Substitutions in a minibinder against NusB

The target was the bacterial transcription antitermination protein NusB: MVKGSRHKARQAAVQALYQWQLTQQAPGDIEDHFILDHAMDDVDVEYFHHLVREIPLHRHELDDHIIPHLDRDLSEVDPVERAILRLGTFEFEFHPEIPYKVVLDEAVELAKTFGAEHGHKYVNAILDKVALDLRAQEVRAERSSA

The starting design was a 64-residue minibinder: MMTDEEIVRETRKIVKEFAKRLGRESPEFINRVTRYHVPPARILKEKGASSKEILRFLYFNLLN

Structure prediction before any mutation:
């Protein structure tokens, strides 16, 4: 059968993670609502489930990779941008099969979809630095061929 | 600044628009989704969130 979109799964995950960050409600309860009550026809539901379950479990590790590159406390970063940063960092760390440029491009597109005009540049700047930490070999190879 | 009554009223308005966009305008669906979103909106209020922040949450999760 045809698999749903991972891009749409990331979009839905940002919405679920936004709620989780603001409310501290259980991620599984938030996820169940999206599956039951949102239009998930074109969504890769397995990947959505994976993101919403795993990212909160790894929150502290993900934040440890993000915080060194911030000019402010993570709590002062816009909650939508915060969710996108956590998602992108998660993919850098736990999904080496996804090229780092794809992770970065997808995160920037999420920021454009959900954010104000300045948010995608901020997301790009931070995740570019995180990629140097988590995908160093891949980043160096790409920069050498340019 | 939003009262509990205002939270319910505003949530229902946003849910009705969500239901319209999905083509799922049954009263049963609208009531269920409203009931789901009132508690998180109330949590935000109790944490000191402004009316703007509560409405942003509702709009972001339901309408974009």
């Amino acid at each position: 059968m045809v698999k749903g979109s991972r891009h749409k799964a990331r979009q839905a995950a940002v919405q679920a993670l936004y709620q989780w960050q603001l409310t501290q409600q259980a991620p599984g309860d938030i996820e169940d609502h999206f599956i039951l009550d949102h239009a998930m026809d074109d969504v890769d539901v397995e990947y959505f489930h994976h993101l919403v379950r795993e990212i909160p479990l790894h929150r502290h590790e993900l934040d440890d990779h993000i915080i060194p590159h911030l000019d402010r406390d993570l709590s002062e970063v816009d909650p939508v941008e915060r969710a996108i940063l956590r998602l992108g960092t998660f993919e850098f760390e736990f999904h080496p099969e996804i090229p780092y440029k794809v992770v970065l491009d997808e995160a920037v597109e999420l920021a454009k979809t959900f954010g104000a005009e300045h948010g995608h540049k901020y997301v790009n700047a931070i995740l570019d630095k995180v990629a140097l930490d988590l995908r160093a070999q891949e980043v160096r190879a790409e920069r050498s061929s340019a | 600044m939003m009262t509990d009554e205002e939270i319910v009223r505003e949530t229902r308005k946003i849910v009705k628009e969500f239901a319209k966009r999905l083509g799922r305008e049954s009263p049963e669906f609208i009531n269920r989704v409203t009931r789901y979103h009132v508690p998180p909106a109330r949590i935000l209020k109790e944490k000191g969130a402004s009316s703007k922040e509560i409405l942003r949450f509702l709009y972001f999760n339901l309408l974009n």

The site was largely helical, running from target Val14 through Ala39, with Asp78, Pro79, Val80 and Phe114 alongside. The binder's first helix met the target loop at His38 and Ala39, its second ran from target Asp37 toward Thr23, and its third lay against target Gln15, Tyr18 and Gln19. Every structure and outcome here was computed, and none was measured.

The first trial was Y36F, in the second helix, where binder Tyr36 hydrogen-bonded to target Gln19 and rested on His33. The prediction was a probably worse binder, so the starting design remained the current lead. Phenylalanine touched target Asp29, Ile30 and His33 but lacked the hydrogen bond, suggesting that the hydroxyl mattered.

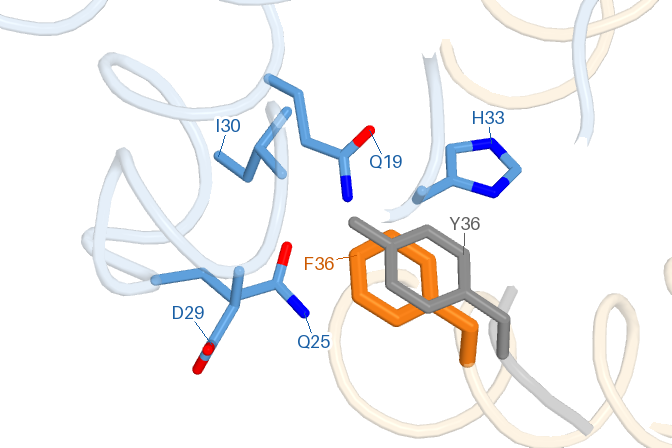
Y36F, with the old side chain gray, the new one orange, and target Gln19, Asp29, Ile30 and His33 blue. Dashes in these pictures mark polar contacts in a single prediction; the description keeps to bonds found in a majority of the models.

Next came P39K, replacing a second-helix proline that had no consistent target contact. With it in place, the binder was predicted to outperform the current lead, and it was kept. The lysine only grazed target Gln25, so the benefit may have come from removing a proline, which tends to disrupt helices.

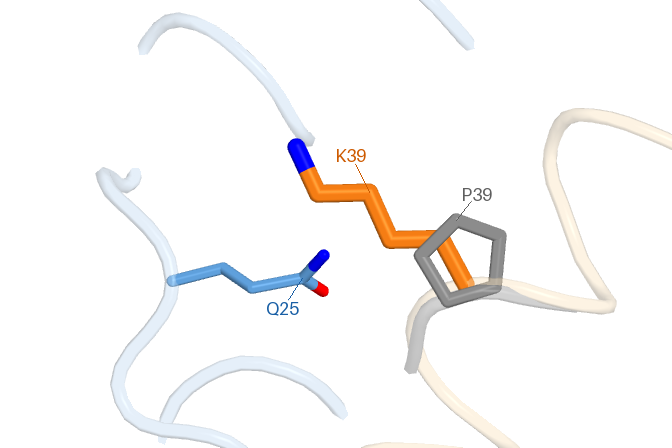
P39K beside target Gln25.

The third trial paired L22M with N61D. Binder Leu22 touched target Ala39, and binder Asn61 hydrogen-bonded to target Gln19. When evaluated, the pair hurt predicted binding and was dropped. Methionine reached target His38 and Ala39, while aspartate traded the Gln19 bond for one to target His33 and a backbone hydrogen bond with His38. Partly burying a charge may have been costly, but neither substitution was tested alone.

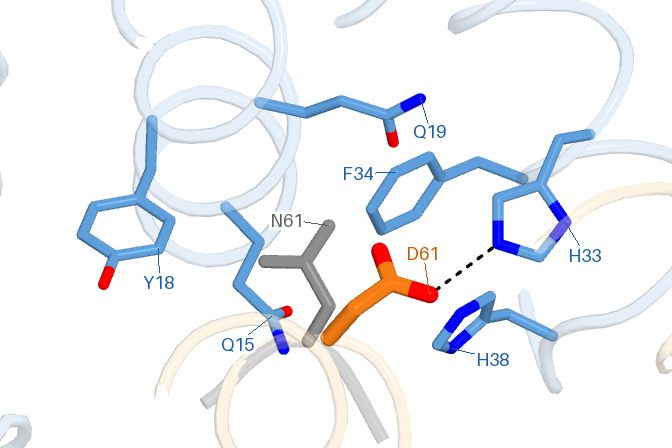
N61D among target Gln19, His33, Phe34 and His38.

K39Y then replaced the binder lysine that grazed target Gln25. Relative to the current lead, it made a poorer predicted binder, and lysine stayed. Tyrosine lay more fully against Gln25, so the contacts did not explain the loss.

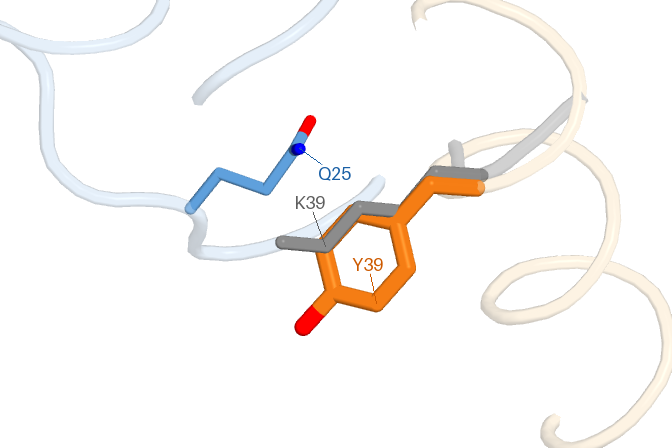
K39Y beside target Gln25.

F57W enlarged a third-helix ring that sat against target Tyr18 and Gln19. The modelled hold on the target became far looser, and the substitution was discarded. Tryptophan kept those neighbors and added target Leu22, but binder Asn61 lost its hydrogen bond to target Gln19. The larger ring probably crowded a closely fitted patch.

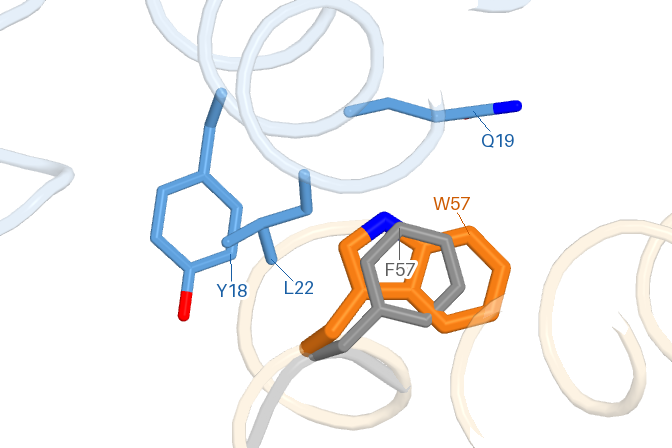
F57W with target Tyr18, Gln19 and Leu22.

The sixth trial, N61M, replaced that same binder asparagine, bonded to target Gln19. Under this substitution, predicted binding was better, and it joined the current lead. Methionine nestled against target Gln15, Gln19 and Phe34. A flexible nonpolar chain apparently suited the aromatic ring and the glutamines' carbon stems better than a short polar group did.

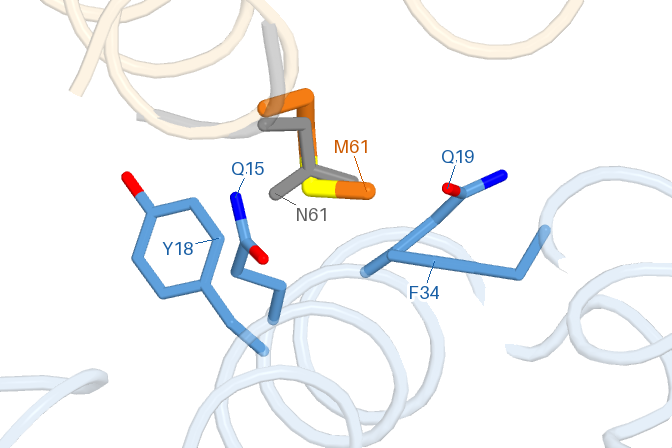
N61M among target Gln15, Tyr18, Gln19 and Phe34.

Y36K returned to binder Tyr36, which at this stage simply leaned on target His33. The computed verdict was a probably worse binder, so tyrosine stayed. Lysine still touched His33, but binder Leu22 parted from target Ala39, and binder Asn64 from target Phe114. The tyrosine may have helped seat the whole binder.

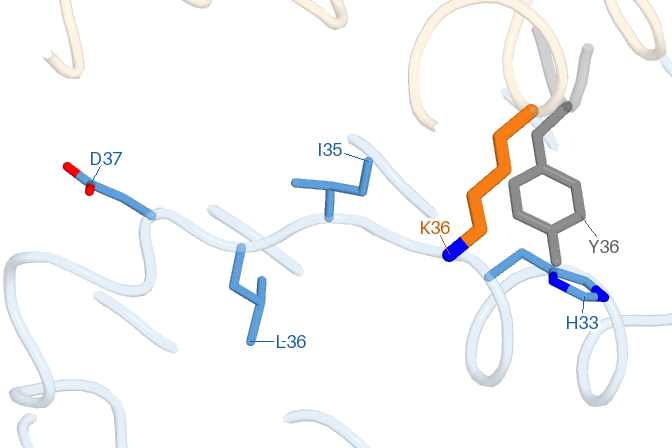
Y36K near target His33, Ile35, Leu36 and Asp37.

P40A and E46A came together in the second helix. Binder Pro40 touched target Gln19, while binder Glu46 had no regular target partner. With both in place, the design was predicted to outperform the current lead, and both were carried forward. Binder Ala40 just brushed target Gln19, Thr23 and Gln25, binder Ala46 made no lasting contact, and binder Arg32 gained contact with target Leu36. Removing another proline may have steadied the helix, though the credit could not be divided.

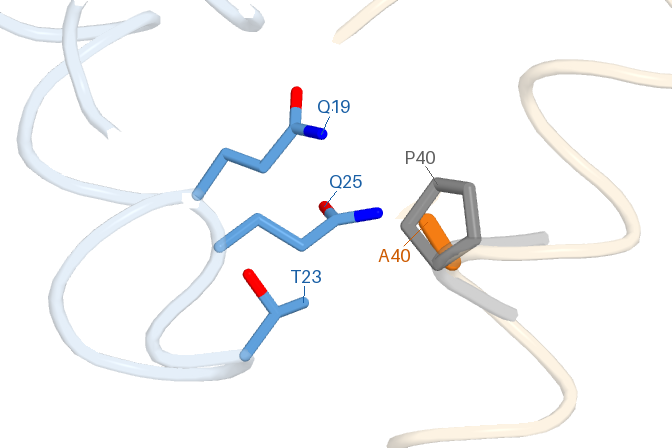
P40A with target Gln19, Thr23 and Gln25.

The ninth trial, F29K, replaced a second-helix ring lying against target Asp37. Compared with the current lead, this made a poorer binder in the prediction, and it was set aside. Lysine touched Asp37 without forming a salt bridge. Binder Phe18 and Leu22 left target His38 and Ala39, and binder Arg24 lost its hydrogen bond to the backbone of target Leu36. The ring probably braced this corner of the interface.

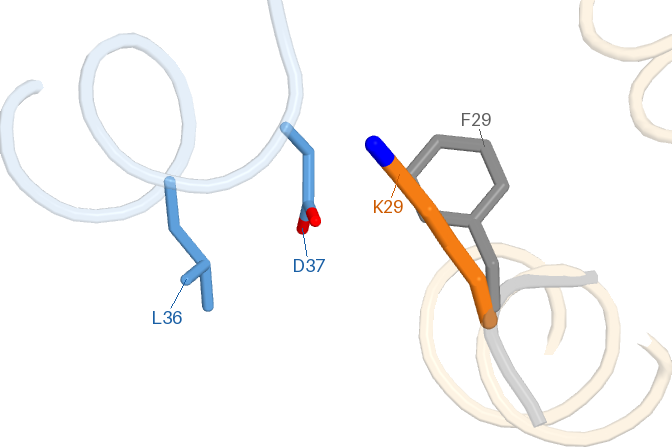
F29K beside target Leu36 and Asp37.

F60I altered a third-helix residue that contacted target Gln15, Tyr18, Val80 and Phe114. On evaluation, it neither clearly helped nor hurt predicted binding, and phenylalanine stayed. Isoleucine lost Val80 but preserved a backbone hydrogen bond with Gln15 and the packing against Tyr18 and Phe114, which was apparently enough.

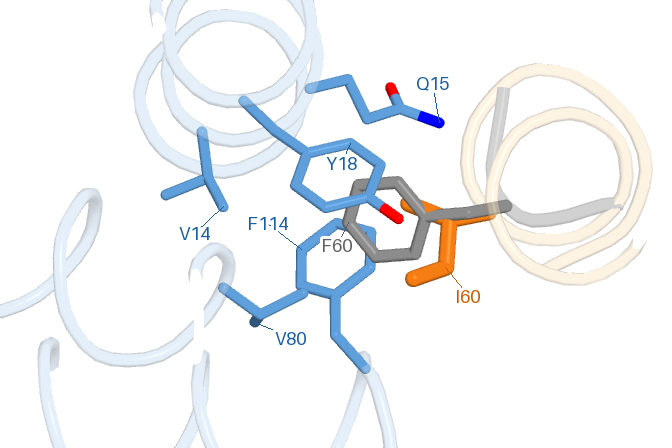
F60I among target Val14, Gln15, Tyr18, Val80 and Phe114.

The next trial combined F18L and F29M. Binder Phe18, in the first helix, rested on target His38, and binder Phe29 on target Asp37. The predicted hold was far looser, and both rings were retained. Neither replacement kept a stable target contact, and binder Arg32 came away from target Leu36. Hydrophobicity alone seemed unable to replace the broad aromatic faces, though each substitution's share was unknown.

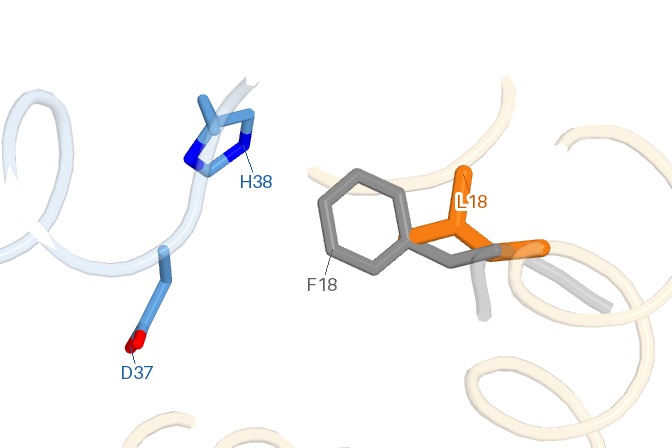
F18L near target Asp37 and His38.

L22A and A40Y followed. Binder Leu22 touched target Ala39, and binder Ala40 skimmed target Gln19, Thr23 and Gln25. Under the pair, computed binding was worse, and neither was kept. The new alanine lost touch with the target, the tyrosine pressed on target Thr23 and Gln25, and binder His37 separated from target His33. Lost packing, added bulk or both could have been responsible.

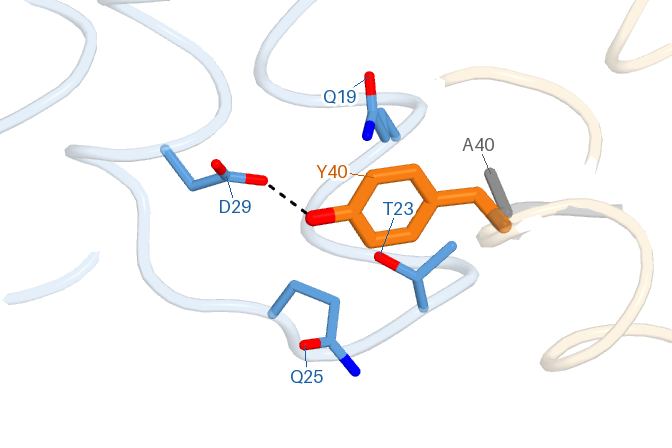
A40Y with target Gln19, Thr23, Gln25 and Asp29.

L44M changed a second-helix leucine lying against target Leu22 and Thr23. The prediction was a probably neutral change, and the current lead stood. Methionine kept only target Leu22, so that hydrophobic contact may have been sufficient.

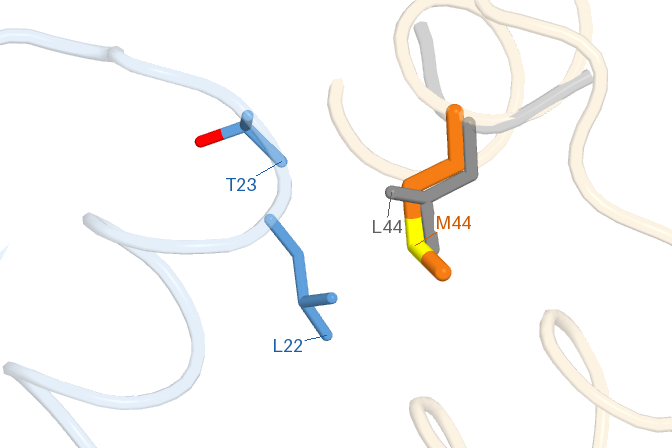
L44M beside target Leu22 and Thr23.

R32D reversed the charge of binder Arg32, which touched target Leu36 and formed a salt bridge with Asp37. With it in place, the binder roughly matched the current lead in predicted binding, and arginine stayed. Aspartate made no persistent target contact. Binder Phe18 gained target Asp37, while binder His37 lost target His33. The salt bridge seemingly contributed little, as is common when water competes for the charges.

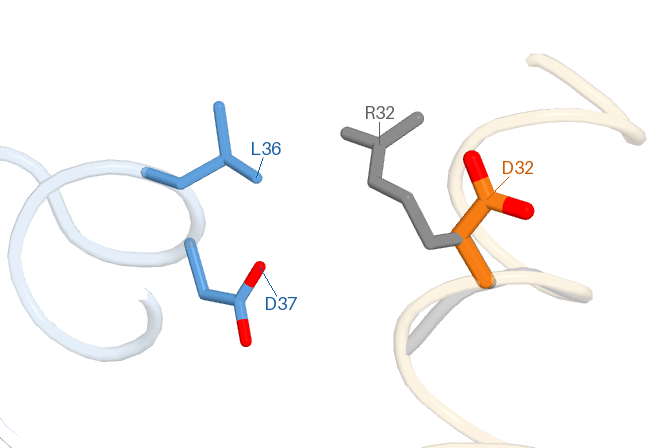
R32D near target Leu36 and Asp37.

F18N was then paired with Y36F. Binder Phe18 lay on target His38, while binder Tyr36 touched target His33 and Gln19, hydrogen-bonding to the latter. The evaluation predicted that the pair hurt binding, and it was dropped. Asparagine found no stable target partner, phenylalanine kept the packing without the hydrogen bond, and binder Leu22 lost target Ala39, although binder Val33 gained target His33. Since Y36F alone had fared worse earlier, the loss could not be pinned on F18N.

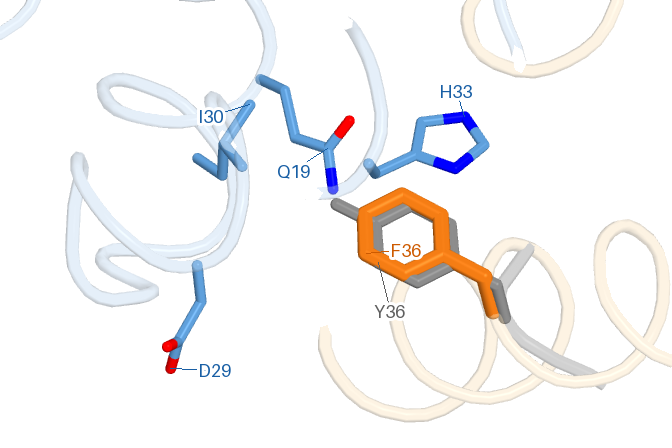
Y36F with target Gln19, Asp29, Ile30 and His33.

V8I enlarged a first-helix valine that made no regular target contact. Relative to the current lead, it gave an about equivalent predicted binder and was not adopted. Isoleucine also stayed clear of the target, which probably explained the lack of effect.

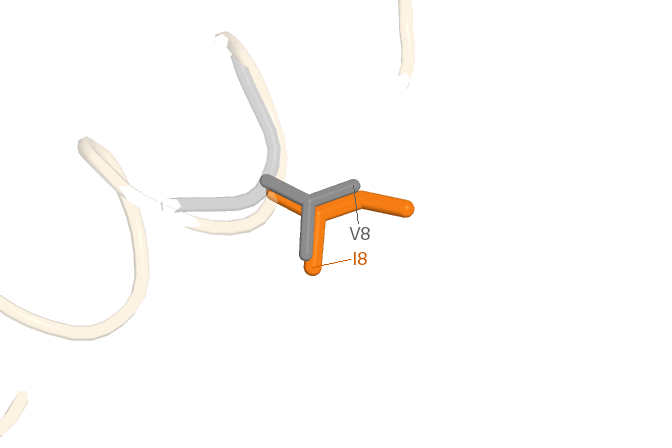
V8I, with no target residue close enough to be drawn.

The best design overall came from the eighth trial, carried P39K, P40A, E46A and N61M, and was predicted to bind far better than the start, with a confidently modelled interface: MMTDEEIVRETRKIVKEFAKRLGRESPEFINRVTRYHVKAARILKAKGASSKEILRFLYFMLLN

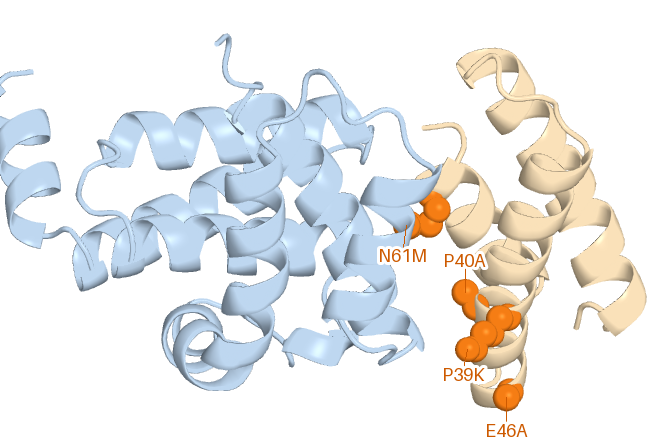
The final complex, with the target pale blue, the binder pale orange and the side chains that differ from the start as orange spheres.

So what did NusB want from a binder? The predictions favored aromatic binder residues Phe18 and Phe29 against target His38 and Asp37, though Phe18 was only changed in pairs. They favored binder Tyr36, with its ring on target His33 and its hydroxyl available to Gln19. In the binder's third helix, they favored Phe57 against target Tyr18 and Gln19, and a flexible nonpolar methionine at 61 reaching target Phe34. In its second helix, they preferred lysine at 39 and, less certainly, alanine at 40 to the prolines.

Binder positions 44 and 60 each accepted another hydrophobic side chain, and the salt bridge from 32 appeared dispensable. The predictions argued against tryptophan at binder position 57, lysine at 29 or 36, phenylalanine at 36, tyrosine at 39, and removing the rings at 18 and 29 together.